# Mutating a nanobody against a bacterial DUF2185 protein

The target was a bacterial DUF2185 domain-containing protein. Its site combined strands bearing aromatic and aliphatic side chains with loops and a helical stretch carrying several acidic residues.

Target sequence: MLRRVTKLNSERRKDDSWPFRDPPEVAVFISKKILSGEEWIYCVTHDADDGAWQFHPASGFISEDDVSIVSLRTVYQLDPSIESLVDLPLGHMAWRETQRNSWEIQKNET

Starting nanobody: DVQLVESGGGVVQPGGSLRLSCVASGYIFFIFYVGWYRQAPGKEREKVAHIRTILNIKYADSAKGRFTISRDESKNTVYLQMNSLRPEDTAAYYCRARQPPPKADYWGQGTLVTVSS

All structures and binding outcomes were computed, and none was checked by experiment. Numbering ran sequentially along each chain rather than following an antibody scheme. Each step mutated the template, meaning the best binder so far.

## Step 1. Position 56

Asparagine 56 to glycine removed a CDR2 side chain that had hydrogen-bonded to target Asp49. The predicted affinity trailed that of the template. The variant could not be placed reliably, perhaps because glycine gave up that bond and loosened the loop.

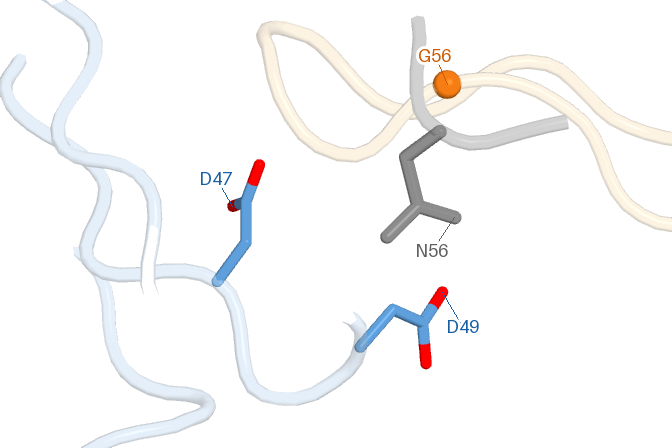
Asparagine 56 (gray) to glycine (orange), overlaid on the template's pose, with target Asp47 and Asp49 in blue. The close-ups each come from a single predicted structure, whose polar contacts are dashed; the text counts only contacts that most of the models share.

## Step 2. Position 30

Phenylalanine 30 to leucine changed a CDR1 residue lying against target Tyr42, Cys43, His56, Ala58 and Ile62. Modelled binding strength seemed lower than for the template. No dependable pose emerged; leucine may have filled this patch less well than a broad ring.

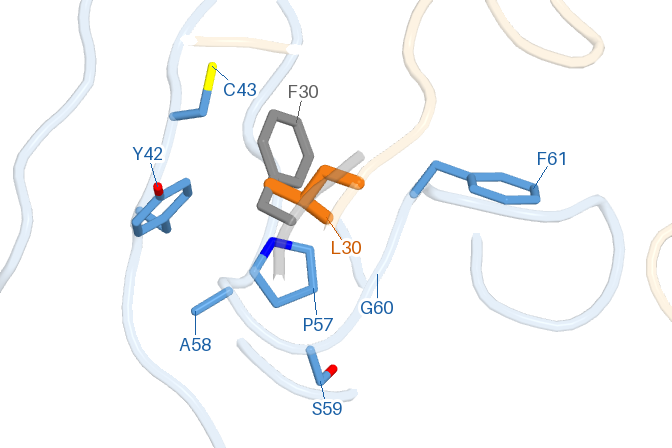
Phenylalanine 30 to leucine, near target Tyr42, Cys43 and Ala58.

## Step 3. Positions 31, 52 and 58

Isoleucine 31 to leucine, arginine 52 to serine and lysine 58 to asparagine came together. The isoleucine had contacted target Gly60 and Phe61, the arginine Asn108 and Glu109, and the lysine Asp49. Predicted binding went down against the template. With the placement uncertain, no single mutation could be blamed.

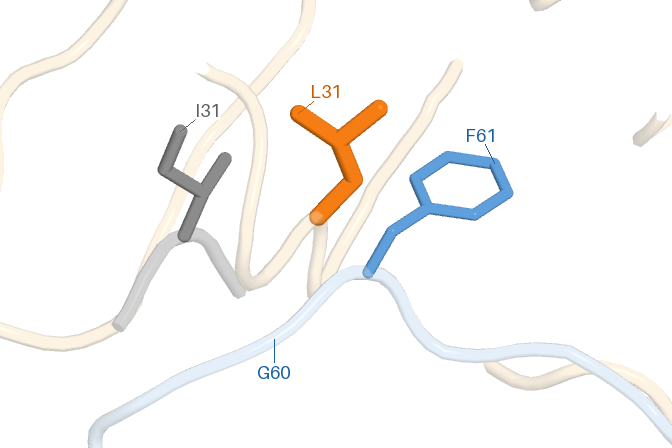
Isoleucine 31 to leucine, beside target Gly60 and Phe61.

## Step 4. Positions 53 and 54

Threonine 53 to glycine accompanied isoleucine 54 to phenylalanine in CDR2. Both old residues had hydrogen-bonded to target Gln54 and touched target His56, with the isoleucine also reaching Ile62 and Val67. The computed annotation was strongly affinity-enhancing, and the variant became the template.

Binder Phe54 kept the isoleucine's contacts and added target Phe29, Ile30 and Ser31, while binder Arg71 gained a salt bridge to target Glu64. The ring probably filled a largely hydrophobic pocket, and glycine may have made room, but their effects were not separated.

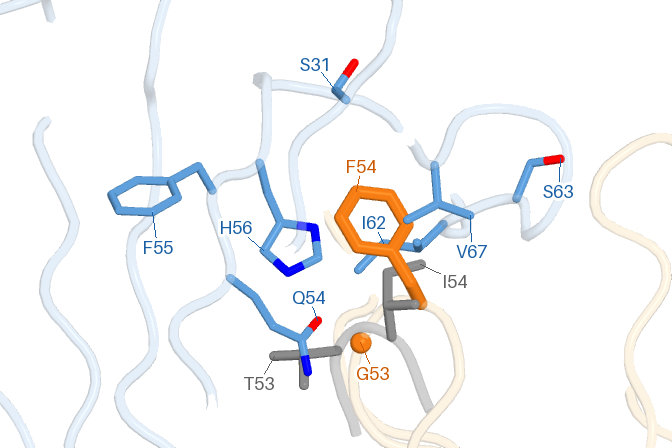
Threonine 53 to glycine and isoleucine 54 to phenylalanine, among target Ser31, Gln54, His56, Ile62 and Val67.

## Step 5. Position 56

Asparagine 56 to histidine replaced the hydrogen-bond partner of target Asp49. The predicted affinity exceeded that of the template, and the mutation was kept. Histidine lay against target Asp47, Asp49 and Asp50 and hydrogen-bonded to Asp47 and Gln54. Its polar ring plausibly covered this acidic loop better than a small amide.

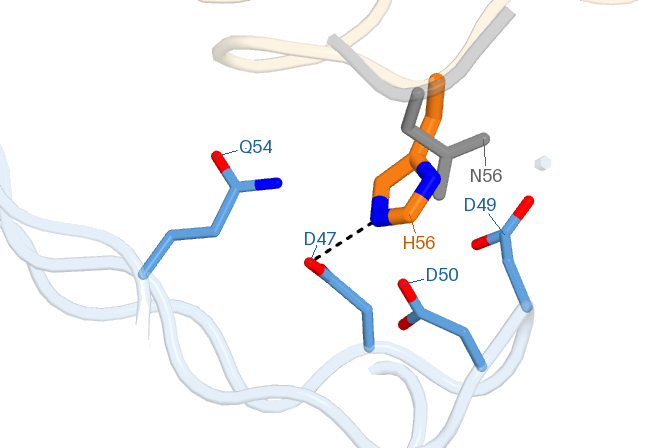
Asparagine 56 to histidine, with target Asp47, Asp49, Asp50 and Gln54.

## Step 6. Position 54

Phenylalanine 54 to leucine altered the residue seated among target Phe29, Ile30, Ser31, Gln54, His56, Ile62 and Val67. Modelled binding strength seemed far lower than for the template. Leucine no longer reached target Ile30, Ser31 or His56, suggesting that the pocket needed the ring's size and shape as well as hydrophobicity.

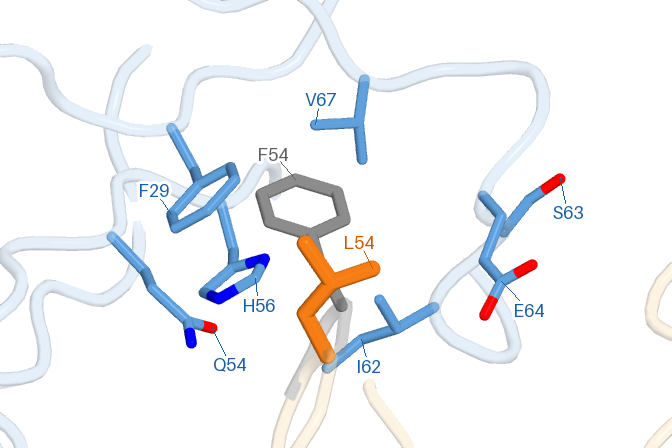
Phenylalanine 54 to leucine, among target Phe29, His56, Ile62 and Val67.

## Step 7. Position 54

Phenylalanine 54 to aspartate exchanged the same pocket-filling ring for a short acid. Predicted binding fell sharply against the template, and no trustworthy pose remained. Burying a charge beside target Ile62 and Val67 would probably have been costly.

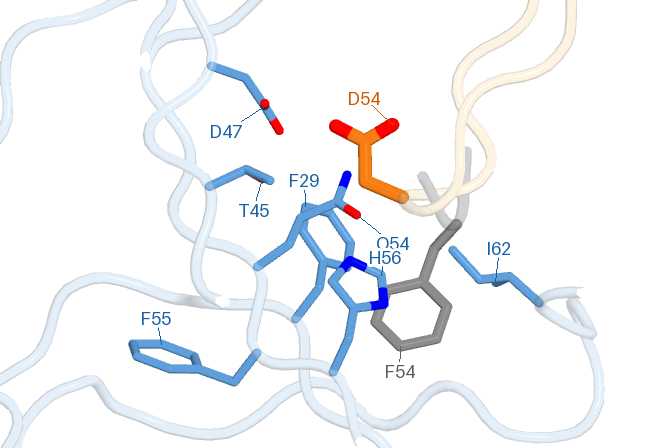
Phenylalanine 54 to aspartate, overlaid on the template's pose near target Phe29, Gln54, His56 and Ile62.

## Step 8. Positions 29, 31 and 53

The mutations were phenylalanine 29 to leucine, isoleucine 31 to leucine and glycine 53 to asparagine. The phenylalanine had rested on target Tyr42 and Ala58 and the isoleucine on Phe61, while the glycine had grazed Gln54, His56 and Ile62. The computed annotation was strongly affinity-reducing. The variant had no settled placement; crowding beside binder Phe54 was one possible cause.

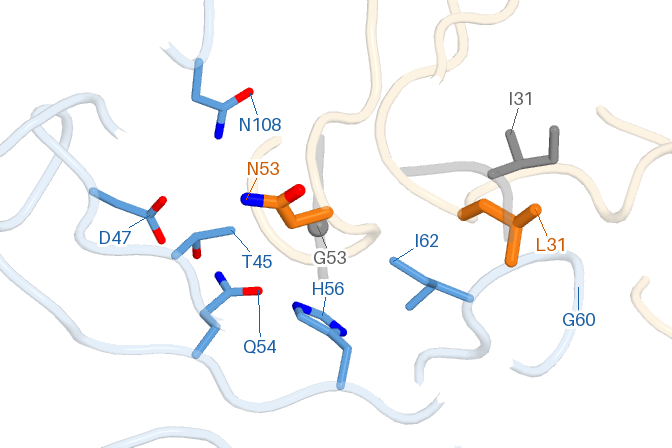
Isoleucine 31 to leucine and glycine 53 to asparagine, overlaid on the template's pose near target Gln54, His56 and Gly60.

## Step 9. Position 55

Leucine 55 to arginine changed a side chain that had leaned on target Phe29. The predicted affinity trailed the template's by a wide margin. Arginine lost that contact and only brushed target Glu64 and Val67, apparently surrendering a hydrophobic contact without gaining a salt bridge.

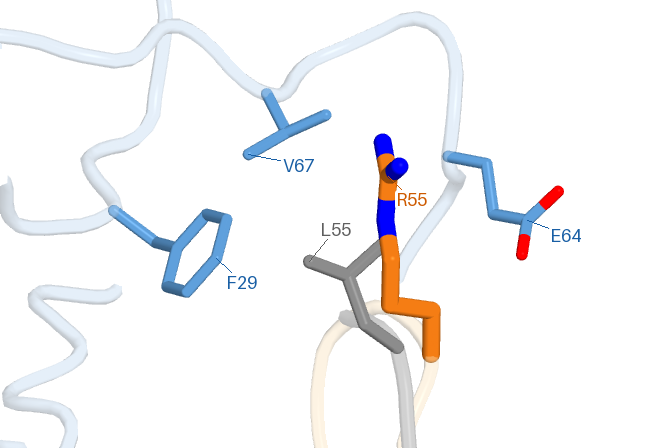
Leucine 55 to arginine, near target Phe29, Glu64 and Val67.

## Step 10. Positions 56, 100 and 101

Histidine 56 to arginine joined proline 100 to phenylalanine and proline 101 to threonine. The histidine had covered the target's acidic loop, and the CDR3 prolines its Met93, Trp95 and Gln106. Modelled binding strength seemed lower than for the template.

Arginine formed salt bridges with target Asp47 and Asp50 but lacked the bond to Gln54. Phenylalanine touched target Met93 without Trp95, and threonine bonded to Tyr42. The gains apparently did not offset the losses.

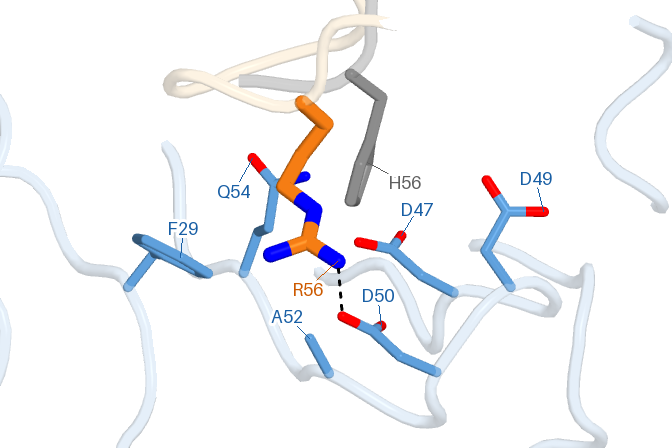
Histidine 56 to arginine, with target Phe29, Asp47, Asp50 and Gln54.

## Step 11. Position 101

Proline 101 to alanine trimmed a residue that had touched target Trp95 and Gln106. Predicted binding went up against the template, and alanine was carried forward. Its backbone hydrogen bond went to target Gln106, whereas proline's had gone to Trp95. Packing at this position decreased, so the benefit may have come from a less constrained CDR3.

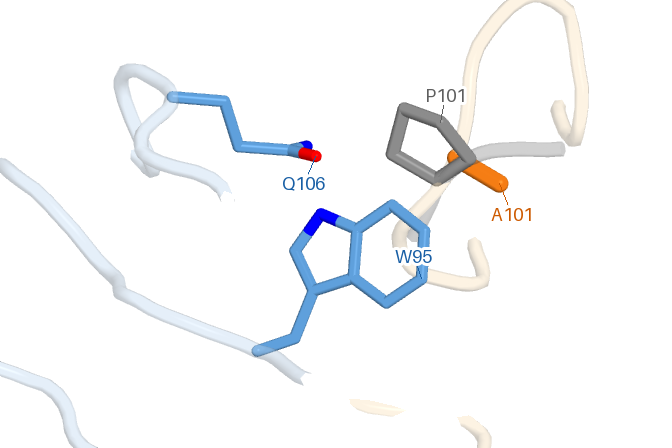
Proline 101 to alanine, beside target Trp95 and Gln106.

## Step 12. Positions 33, 52 and 54

This step combined tyrosine 33 to glutamine, arginine 52 to lysine and phenylalanine 54 to proline. The tyrosine had skimmed target Thr110, the arginine had engaged Asp49 and Asn108, and the phenylalanine had filled the pocket. The computed annotation was strongly affinity-reducing. Lysine lost the salt bridge to target Asp49, and proline missed target Phe29, Ile30 and Ser31. Given step 6, the underfilled pocket was a likely contributor.

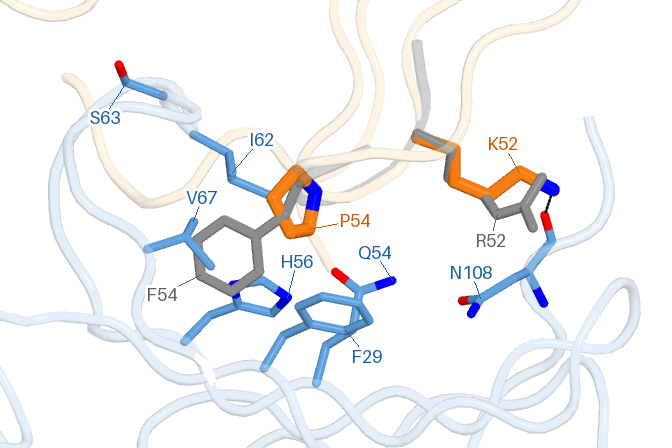
Phenylalanine 54 to proline and arginine 52 to lysine, with target Phe29, Gln54, Ile62 and Asn108.

## Step 13. Positions 30, 50 and 56

Phenylalanine 30 to aspartate came with histidine 50 to asparagine and histidine 56 to lysine. The old residues had, respectively, occupied the target's Tyr42 patch, grazed its Thr110 and covered its acidic loop. The predicted affinity trailed that of the template. Lysine formed salt bridges across that loop, but aspartate, although bonded to target Tyr42, lost target Cys43, His56 and Ile62. The missing aromatic packing may have outweighed the charge pairing.

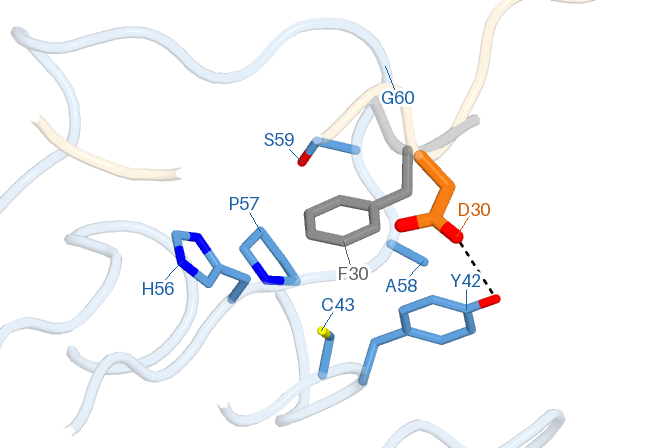
Phenylalanine 30 to aspartate, near target Tyr42, Cys43, His56 and Ser59.

## Step 14. Positions 31 and 100

Isoleucine 31 to glutamate was paired with proline 100 to tyrosine. The isoleucine had contacted target Gly60 and Phe61, and the proline Met93 and Trp95. Modelled binding strength seemed far lower than for the template. No reliable complex resulted; either charge near target Phe61 or extra bulk in CDR3 could have been responsible.

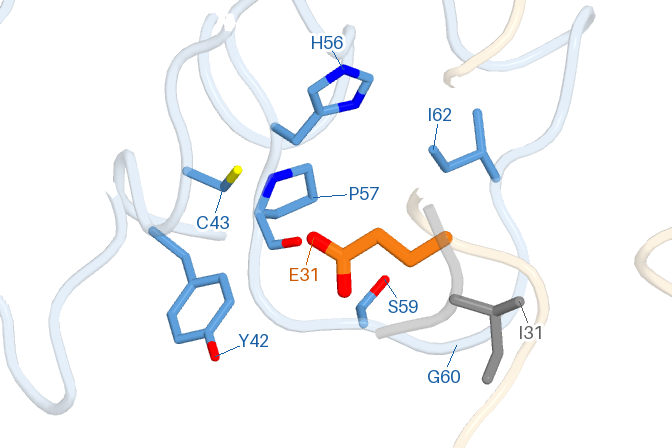
Isoleucine 31 to glutamate, overlaid on the template's pose near target His56, Gly60 and Ile62.

## Step 15. Position 29

Phenylalanine 29 to arginine replaced the ring resting on target Tyr42 and Ala58. Predicted binding was roughly flat, and the template stayed unchanged. Arginine kept those contacts and added a salt bridge to target Glu97 and backbone bonds to Ser59 and Gly60. Binder His56 lost its bond to target Gln54, possibly cancelling the gain.

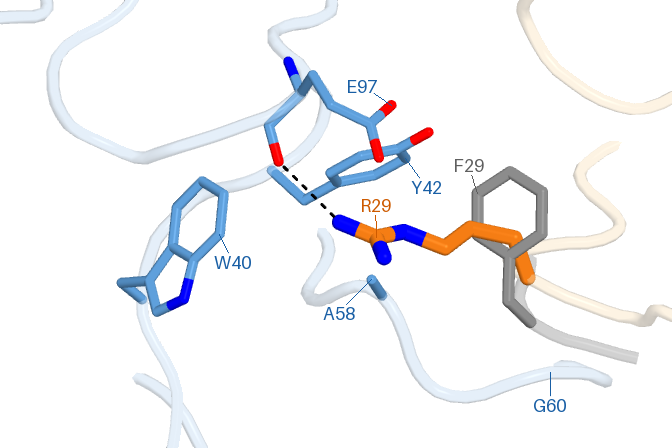
Phenylalanine 29 to arginine, with target Tyr42, Ala58 and Glu97.

## Step 16. Positions 29, 32 and 102

Phenylalanine 29 to arginine was combined with phenylalanine 32 to asparagine and proline 102 to glycine. The first ring had touched target Tyr42 and Ala58 and the second Met93, while the proline had no consistent partner. The computed annotation was affinity-enhancing, and all three entered the template.

Arginine again paired with target Glu97, asparagine kept Met93 and hydrogen-bonded to Asn108, and binder Lys103 reached target Gln106. Since arginine alone had been neutral, the gain probably required the new polar bond, a more flexible CDR3, or both.

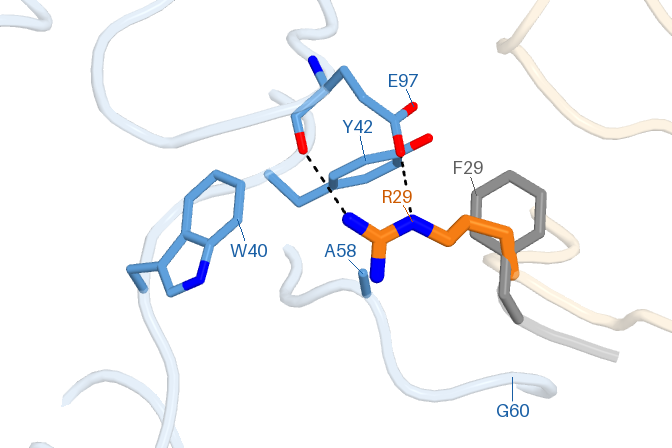
Phenylalanine 29 to arginine, among target Trp40, Tyr42, Gly60 and Glu97.

## Step 17. Position 29

Arginine 29 to tyrosine changed the residue spanning target Tyr42, Ala58 and Glu97. The predicted affinity trailed that of the template. Tyrosine preserved the packing but lost target Glu97, and binder Asn32 and Lys103 lost their contacts too. Arginine therefore seemed to matter in this background, although it had only matched an aromatic ring earlier.

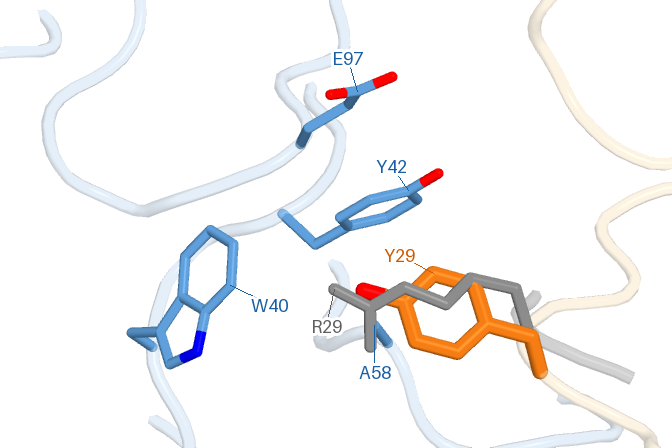
Arginine 29 to tyrosine, near target Tyr42, Ala58 and Glu97.

## Step 18. Positions 31 and 56

Isoleucine 31 to threonine and histidine 56 to alanine altered the residues facing the target's Phe61 and acidic loop, respectively. Modelled binding strength seemed far lower than for the template. The pose was unresolved, but the smaller side chains could have weakened both regions.

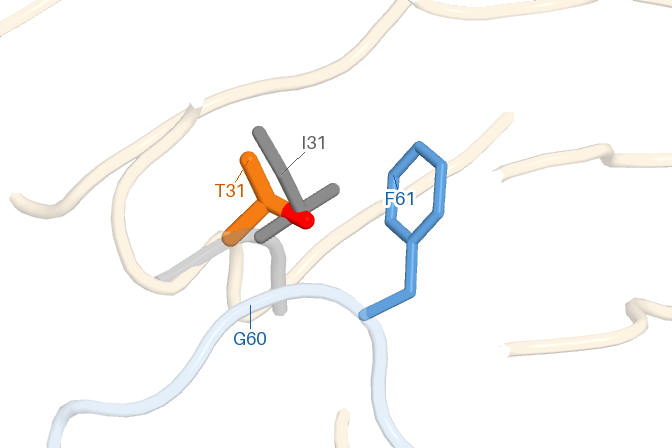
Isoleucine 31 to threonine, beside target Gly60 and Phe61.

## Step 19. Positions 52 and 98

Arginine 52 to asparagine and arginine 98 to asparagine replaced the salt-bridge partners of target Asp49 and Glu109, respectively. Predicted binding went down against the template. Binder Asn52 retained a bond to the backbone of target Glu109, which binder Asn98 scarcely reached. Lost charge pairing was the likely cause.

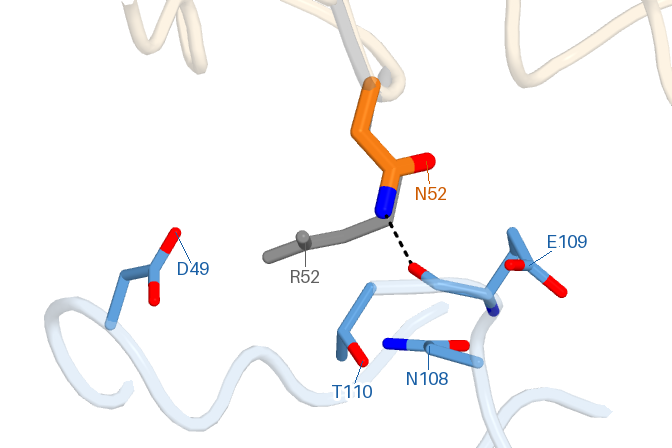
Arginine 52 to asparagine, with target Asp49, Asn108 and Glu109.

## The final design

The design from step 16 was the best overall, with a confidently modelled interface and far better predicted binding than the start.

Final sequence: DVQLVESGGGVVQPGGSLRLSCVASGYIRFINYVGWYRQAPGKEREKVAHIRGFLHIKYADSAKGRFTISRDESKNTVYLQMNSLRPEDTAAYYCRARQPAGKADYWGQGTLVTVSS

It carried phenylalanine 29 to arginine, phenylalanine 32 to asparagine, threonine 53 to glycine, isoleucine 54 to phenylalanine, asparagine 56 to histidine, proline 101 to alanine and proline 102 to glycine.

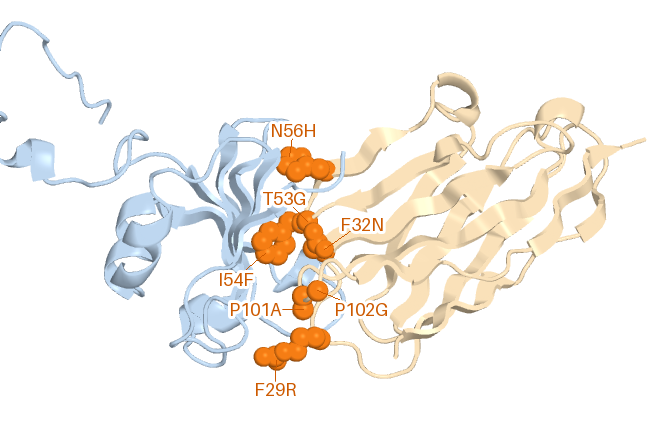
The final complex, with the target pale blue, the binder pale orange and the mutated side chains as orange spheres.

## What this target wanted from a binder

The predictions most clearly favored hydrophobic anchors: binder Phe54, next to a small Gly53, in the pocket by target Ile62 and Val67; binder Leu55 against target Phe29; and binder Phe30 by target Tyr42 and Cys43. Binder Ile31 and framework residues met target Phe61, and every variant lacking that isoleucine fared worse, though each carried other mutations.

Around this core, they favored binder His56 at the acidic loop and arginines at 52, 98 and, depending on background, 29, facing target Asp49, Glu109 and Glu97. Near target Met93, Trp95 and Gln106, they preferred a compact CDR3 with Pro100 and Ala101, while binder Asn32 and Gly102 were supported only in combination.

The predictions argued against shrinking or charging the anchors. They also cautioned against judging by salt bridges alone, since variants that gained them while losing packing had weaker predicted binding.